Student: Which surface of the target does this nanobody cover?

Tutor: It lies across two helices and a neighboring strand of a molybdopterin biosynthesis protein from Mycobacteriaceae. The structures and binding changes we discuss are all predictions, not measurements.

Student: Here are the sequences, each numbered sequentially, with no antibody numbering scheme.

Target: MVADGNPVGEALHDAVNAGVDVIITSGGTGISPTDTTPEHTVAVLDYVIPGLADAIRRSGLPKVPTSVLSRGVCGVAGRTLIINLPGSPGGVRDGLGVLADVLDHALEQIAGGDHPR

Starting binder: QVQLQESGGGLVQAGGSLRLSCAASGTISISDRLGWYRQAPGKEREFVAAINYYGRANYADSVKGRFTISRDNAKNTVYLQMNSLKPEDTAVYYCAVLRILEGGSYEVLYWGQGTQVTVSS

The predicted pose of the binder on its target:
């Protein structure tokens, strides 16, 4: 029996330990009591990138005004960038568009930057 | 409310080892960390180590390689294995529940009562 108990958090932890560059999740970011992806993501992160998460949720505006209800987070764990996307296909597409503009720069900073302790 | 109770402190000769334990009562968010701080006489409390729910740890530079933090989620308990102890490690050791702030520093949500570790030369 795995002591951690949550598949999302376990998968994030394992991928960080494997040294992957980027992890993207989809779904589990709403305000429903069963939406717990943000909490399990924060459990793994060394620090958050609030501006990126805000840009992703705002990318649905004005077409999808409910996109601001997303509790998705973005951050860094070790050398890994982790990005929560919404569950809808449109939300995923819009969020990937935001990420595409900054991804290379973010990975360069993570590879050469300091990490808080 | 969370309460933290440390144990395992004591007197030890330099080069020796101690294992600290801290039992937590109450509910701790999976997104928060467990950790250890210490305070030597006349000094500010300083960070020693933290561990997330999934077991990934970080350490102060002064203790890397000598101290190991671990946790048992079933027992709601965090441990600090302290090896190769030095007189400079003499301090009251505090268990803590930690929340990550935006900049990656920690906010301490709850402190334990502390346990004395004394390392004689």
């Amino acid at each position: 029996m795995v002591a951690d108990g949550n598949p999302v958090g376990e998968a994030l932890h394992d991928a960080v330990n494997a040294g992957v560059d980027v992890i993207i999740t989809s779904g589990g970011t709403g305000i429903s009591p069963t939406d717990t992806t943000p909490e399990h993501t924060v459990a793994v992160l060394d620090y958050v990138i609030p501006g990126l998460a805000d840009a992703i949720r705002r990318s649905g505006l004005p077409k999808v005004p409910t996109s601001v209800l997303s509790r998705g987070v973005c951050g860094v764990a070790g050398r890994t960038l982790i990005i929560n996307l919404p569950g809808s296909p449109g939300g995923v597409r819009d969020g990937l568009g935001v990420l595409a503009d900054v991804l290379d720069h973010a990975l360069e900073q993570i590879a050469g930057g300091d990490h808080p302790r | 409310q969370v309460q933290l109770q440390e144990s395992g402190g004591g007197l030890v000769q330099a080069g020796g080892s101690l294992r600290l334990s801290c039992a937590a009562s109450g509910t701790i968010s999976i997104s928060d960390r467990l950790g250890w701080y210490r305070q030597a006489p006349g000094k500010e409390r300083e960070f020693v180590a933290a561990i997330n729910y999934y077991g990934r740890a970080n350490y102060a530079d002064s203790v890397k390689g000598r101290f190991t933090i671990s946790r048992d989620n079933a027992k709601n308990t965090v441990y600090l294995q302290m090896n190769s102890l030095k007189p400079e490690d003499t301090a009251v050791y505090y268990c803590a529940v930690l929340r990550i702030l935006e900049g990656g520093s920690y906010e301490v949500l709850y402190w334990g009562q502390g346990t004395q570790v004394t390392v004689s030369s």

What happens when the binder's CDR2 has tyrosine 54 changed to arginine?

Tutor: Predicted binding is greatly reduced. Tyr54 rests against the target's Gly9, Glu10, His13, Ala43 and Val44, and hydrogen bonds to His13 and His40. With arginine, no reliable pose emerges. A flexible, charged chain probably cannot replace a flat ring between these helices.

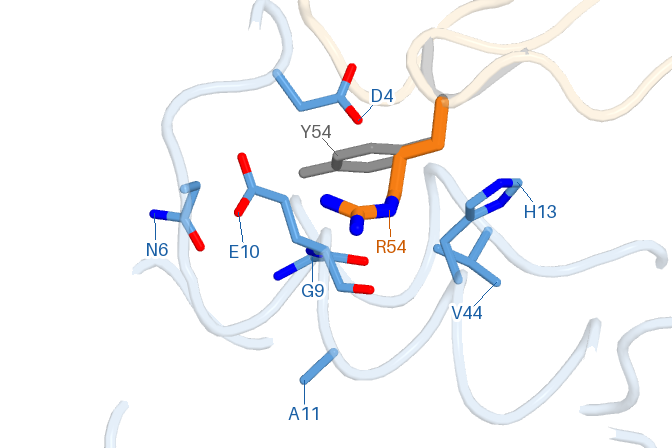
Tyrosine 54 to arginine, overlaid on the earlier pose near target Glu10, His13 and Val44, with the old side chain gray, the new orange and the target blue. Dashes in these pictures mark polar contacts in a single prediction; the text follows the consensus of the predictions, so the two can differ.

Student: What about glycine 104 to aspartate, in CDR3?

Tutor: That is expected to enhance affinity, and it becomes the running best. Glycine grazes the target's Asp46 and Tyr47, while aspartate only brushes its Arg117. The benefit may be indirect: binder Ile100 gains contact with target Tyr47, and binder Leu101 forms a backbone hydrogen bond with target Val48.

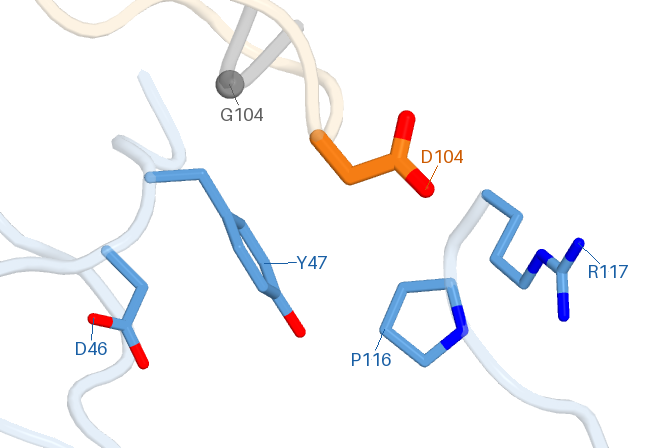
Glycine 104 to aspartate, with target Asp46, Tyr47 and Arg117.

Student: Keeping Asp104, what about isoleucine 30 to alanine in CDR1, with tyrosine 54 to phenylalanine?

Tutor: This is expected to be a much weaker binder. Ala30 gives up isoleucine's contact with target His40. Phe54 keeps the ring's packing, but its backbone loses the hydrogen bond to target His13. We cannot tell which substitution costs more.

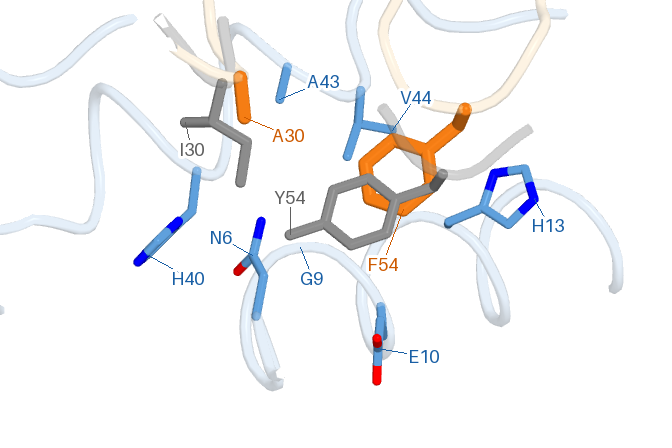
Tyrosine 54 to phenylalanine and isoleucine 30 to alanine, with target His13, His40 and Ala43.

Student: And tyrosine 54 to lysine?

Tutor: Predicted binding falls sharply. The ring's contacts with both target helices give way to an uncertain pose. As with arginine, a positive charge near target Glu10 apparently cannot make up for the ring.

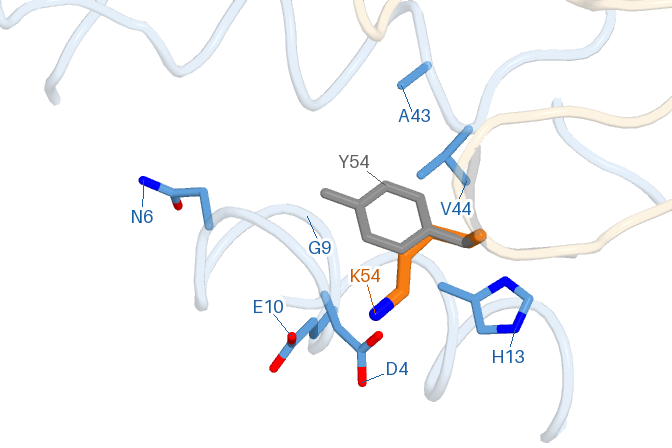
Tyrosine 54 to lysine, overlaid on the earlier pose near target Glu10, His13 and Val44.

Student: Suppose we pair tyrosine 54 to serine with isoleucine 100 to aspartate.

Tutor: Expect a large drop in affinity, with no dependable pose. Besides Tyr54's ring, the binder loses the Ile100 side chain that lies against target Val42 and Leu45 through Val48. Either loss could be responsible.

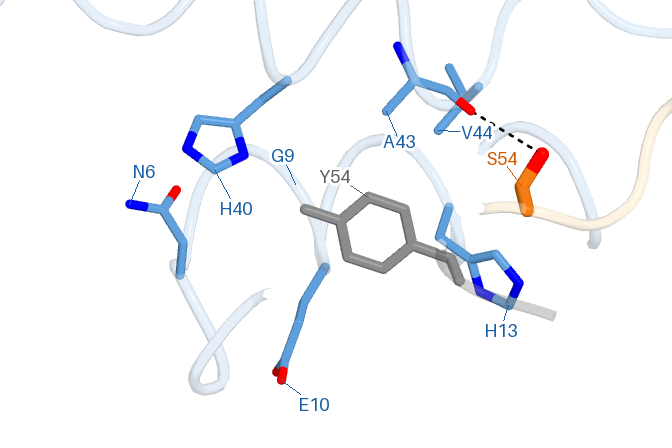
Tyrosine 54 to serine, with target Glu10, His13 and Val44.

Student: How about serine 31 to glycine with arginine 56 to lysine?

Tutor: Predicted binding is reduced. Gly31 only skims target Val42, where serine packs. Arg56 touches target Val16 and Ala77, hydrogen bonds to Val44's backbone and forms a salt bridge with Asp46; lysine holds no lasting contact. Arginine's broad, branched tip may matter, though this round cannot separate the substitutions.

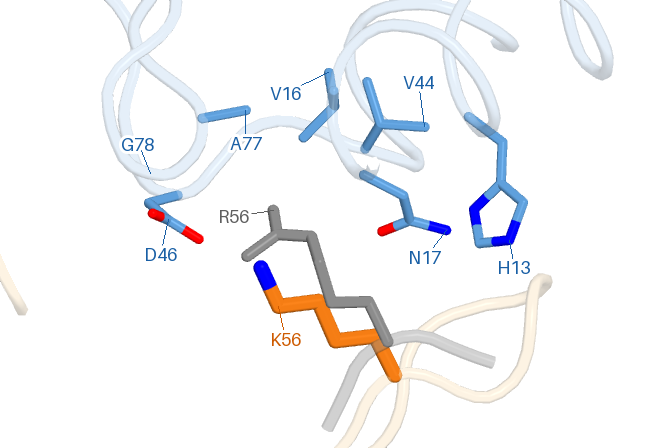
Arginine 56 to lysine, with target Val16, Val44, Asp46 and Ala77.

Student: What does isoleucine 100 to threonine do?

Tutor: It is expected to reduce affinity greatly. Isoleucine's broad packing shrinks to a light touch on target Asp46, and binder Leu101 loses its backbone bond to target Val48. Threonine is also branched, but probably too small and polar for this largely hydrophobic patch.

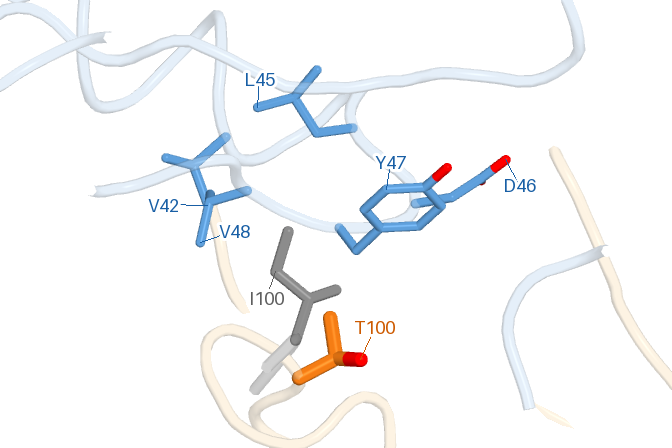
Isoleucine 100 to threonine, with target Val42 and Leu45 through Val48.

Student: And tyrosine 53 to glycine, in CDR2?

Tutor: The result is expected to be a far weaker binder. Tyr53 leans on target Asp4 and Gly5, whereas glycine hardly reaches Ala3. Binder Arg33 and Arg56 also lose hydrogen bonds to the target's backbone, so glycine may loosen the loop and its surroundings.

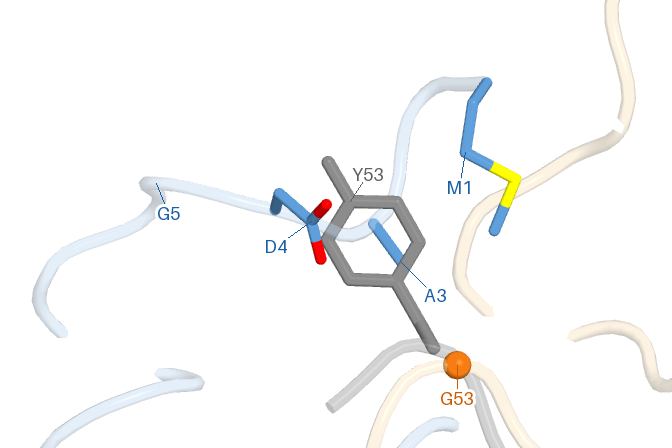
Tyrosine 53 to glycine, with target Ala3, Asp4 and Gly5.

Student: What about serine 31 to histidine with leucine 101 to tryptophan?

Tutor: Predicted binding is much reduced. His31 keeps contact with target Val42 and adds Ala43, but Trp101 lacks leucine's backbone bond to target Val48. The bulky ring may disturb that pairing, although histidine could share the blame.

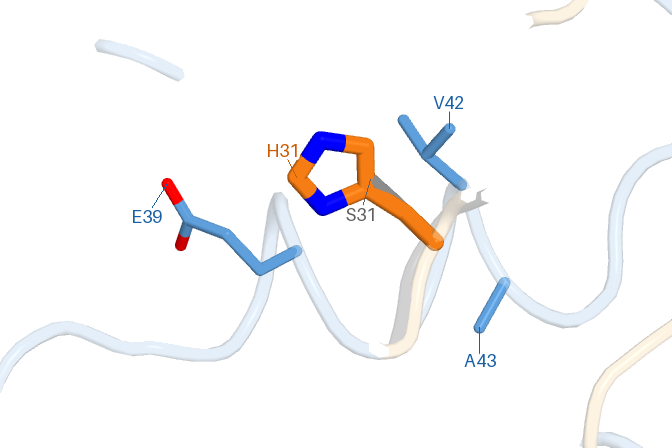
Serine 31 to histidine, with target Glu39, Val42 and Ala43.

Student: And serine 31 to arginine with aspartate 104 to glutamate?

Tutor: Predicted binding is essentially unchanged, so the running best stands. Arg31 meets target Val42 as serine does, and Glu104 trades a brush with target Arg117 for packing on Tyr47. Both positions seem to have room, unless opposing effects cancel.

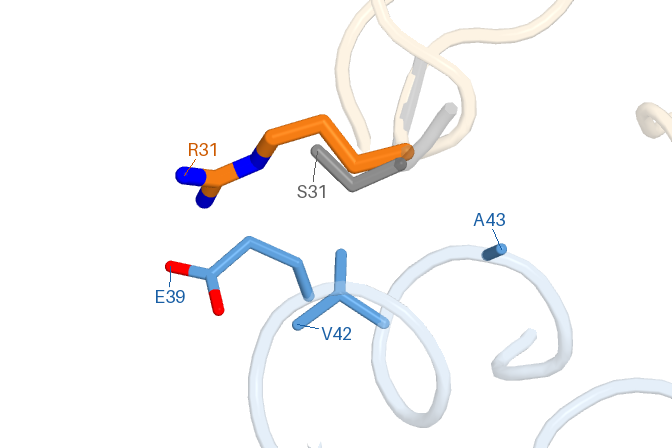
Serine 31 to arginine, with target Glu39, Val42 and Ala43.

Student: What if it is serine 31 to aspartate, alone?

Tutor: Affinity is expected to fall steeply. Asp31 keeps target Val42 but also presses against Glu39, where like charges plausibly repel. The binder's Arg33 and Tyr54 lose hydrogen bonds as well.

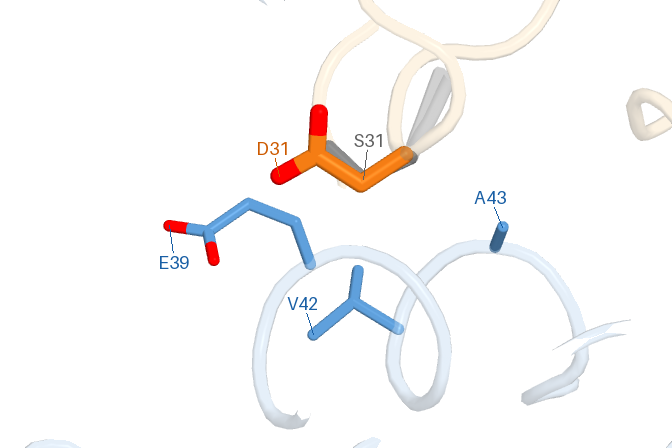
Serine 31 to aspartate, with target Glu39, Val42 and Ala43.

Student: How does glutamate 102 to glutamine fare, in CDR3?

Tutor: It leaves predicted binding about the same and is not carried forward. Both side chains lie against target Val48 and Pro50, which suggests that the charge contributes little.

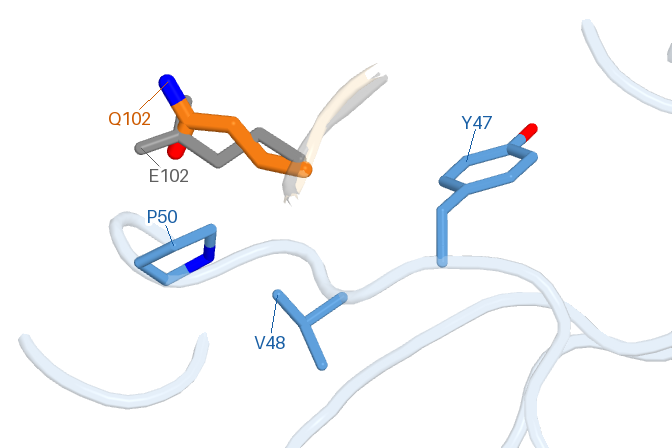
Glutamate 102 to glutamine, with target Tyr47, Val48 and Pro50.

Student: And isoleucine 100 to serine?

Tutor: That is expected to be a much weaker binder. Isoleucine's seat on the target strand is replaced by no trustworthy pose. Together with threonine, this suggests the position needs hydrophobic bulk.

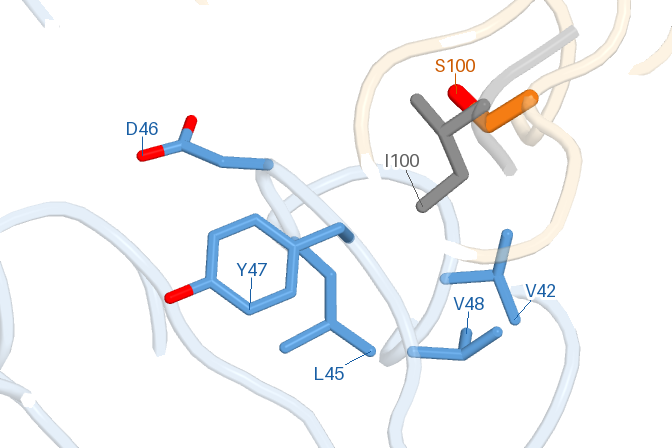
Isoleucine 100 to serine, with target Val42 and Leu45 through Val48.

Student: What about tyrosine 53 to serine?

Tutor: Predicted binding holds roughly steady, and the running best keeps tyrosine. Serine gives up target Asp4 and Gly5 and just grazes Ala43. The ring therefore looks dispensable, and glycine's problem may be backbone flexibility.

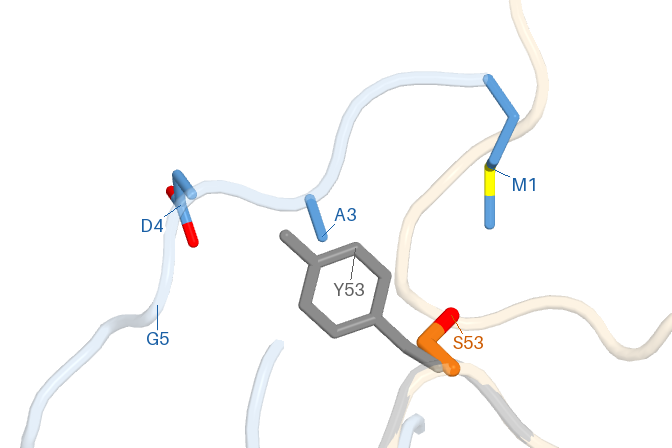
Tyrosine 53 to serine, with target Ala3, Asp4 and Gly5.

Student: Take asparagine 58 to lysine in CDR2, with glycine 103 to isoleucine in CDR3.

Tutor: Predicted binding is improved, and both join the running best. Asn58 has no stable partner, whereas Lys58 forms a salt bridge with target Asp46. Ile103, like glycine, makes only glancing contact. Binder Asp104 now packs on target Tyr47, though close to the like-charged Asp46. The salt bridge is a plausible cause, but neither substitution is tested alone.

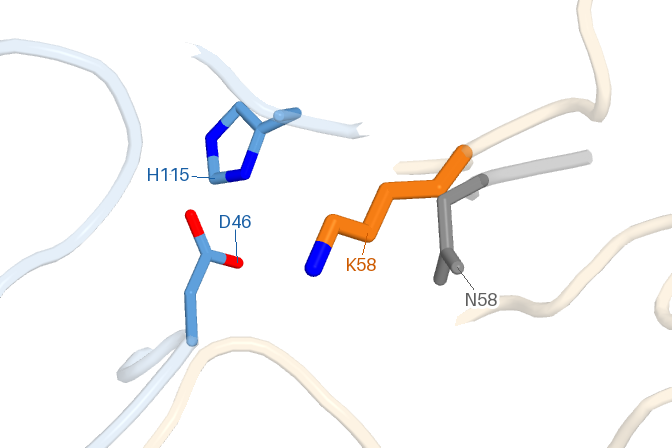
Asparagine 58 to lysine, with target Asp46 and His115.

Student: On that design, what about aspartate 104 to glycine?

Tutor: The reversal is expected to reduce affinity. It removes the like-charge pairing with target Asp46, but binder residues 104 and 100 both stop packing on target Tyr47. Aspartate may help shape CDR3 enough to outweigh any repulsion, and it stays.

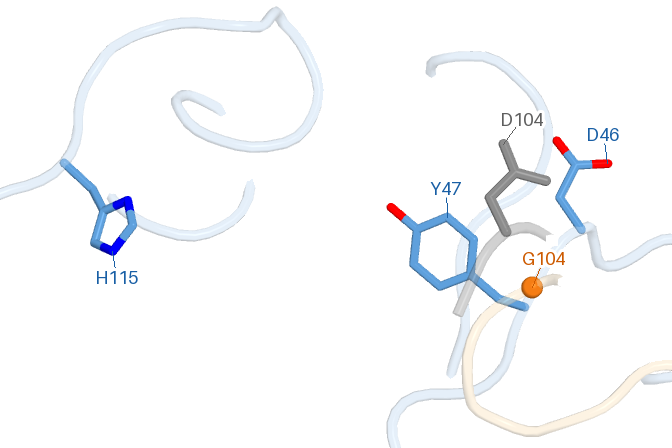
Aspartate 104 to glycine, with target Asp46, Tyr47 and His115.

Student: And isoleucine 30 to valine?

Tutor: This is expected to be a stronger binder, and it becomes the running best. Ile30 touches target His40, whereas Val30 nestles against Val2, Asp4, Glu39 and Ala43 and forms a backbone hydrogen bond with Val2. The shorter, still branched side chain may let CDR1 settle against the target's N-terminus.

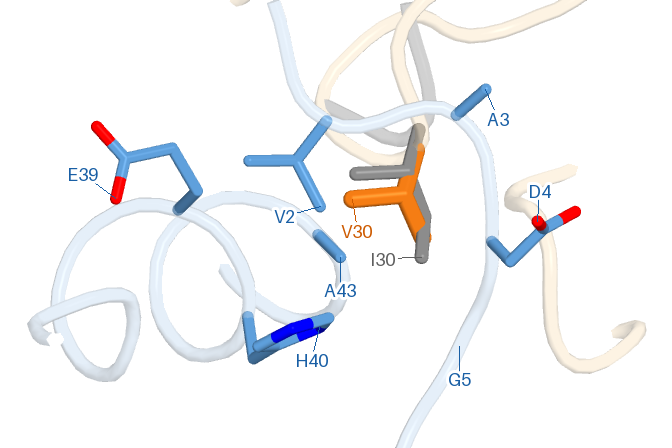
Isoleucine 30 to valine, with target Val2, Asp4, Glu39, His40 and Ala43.

Student: Which design comes out best overall?

Tutor: The one combining Val30, Lys58, Ile103 and Asp104. It is expected to be a much stronger binder than the start, and its interface is modelled with confidence.

Final binder: QVQLQESGGGLVQAGGSLRLSCAASGTISVSDRLGWYRQAPGKEREFVAAINYYGRAKYADSVKGRFTISRDNAKNTVYLQMNSLKPEDTAVYYCAVLRILEIDSYEVLYWGQGTQVTVSS

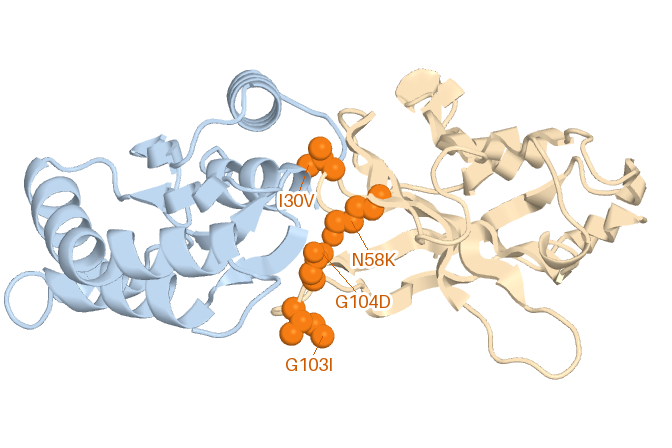
The final complex, with the target pale blue, the binder pale orange and the substituted side chains as orange spheres.

Student: So what does this target want from a binder?

Tutor: The predictions favor tyrosine at binder position 54, between the target's helices, and a hydrophobic side chain like isoleucine at 100, against its strand. Around target Asp46 they favor positive charge from Arg56 and Lys58, though neither is tested alone. Hydrogen bonds to the target's backbone also recur: binder Arg33, never varied, reaches Val42, Ala43 and Leu45, while Leu101 pairs with Val48. Valine is preferred to isoleucine at binder position 30, and aspartate to glycine at 104.

On the binder, the predictions argue against long positive side chains at 54, small polar ones at 100, aspartate at 31 and glycine at 53. Serine at 53 and glutamine at 102 appear to be tolerated.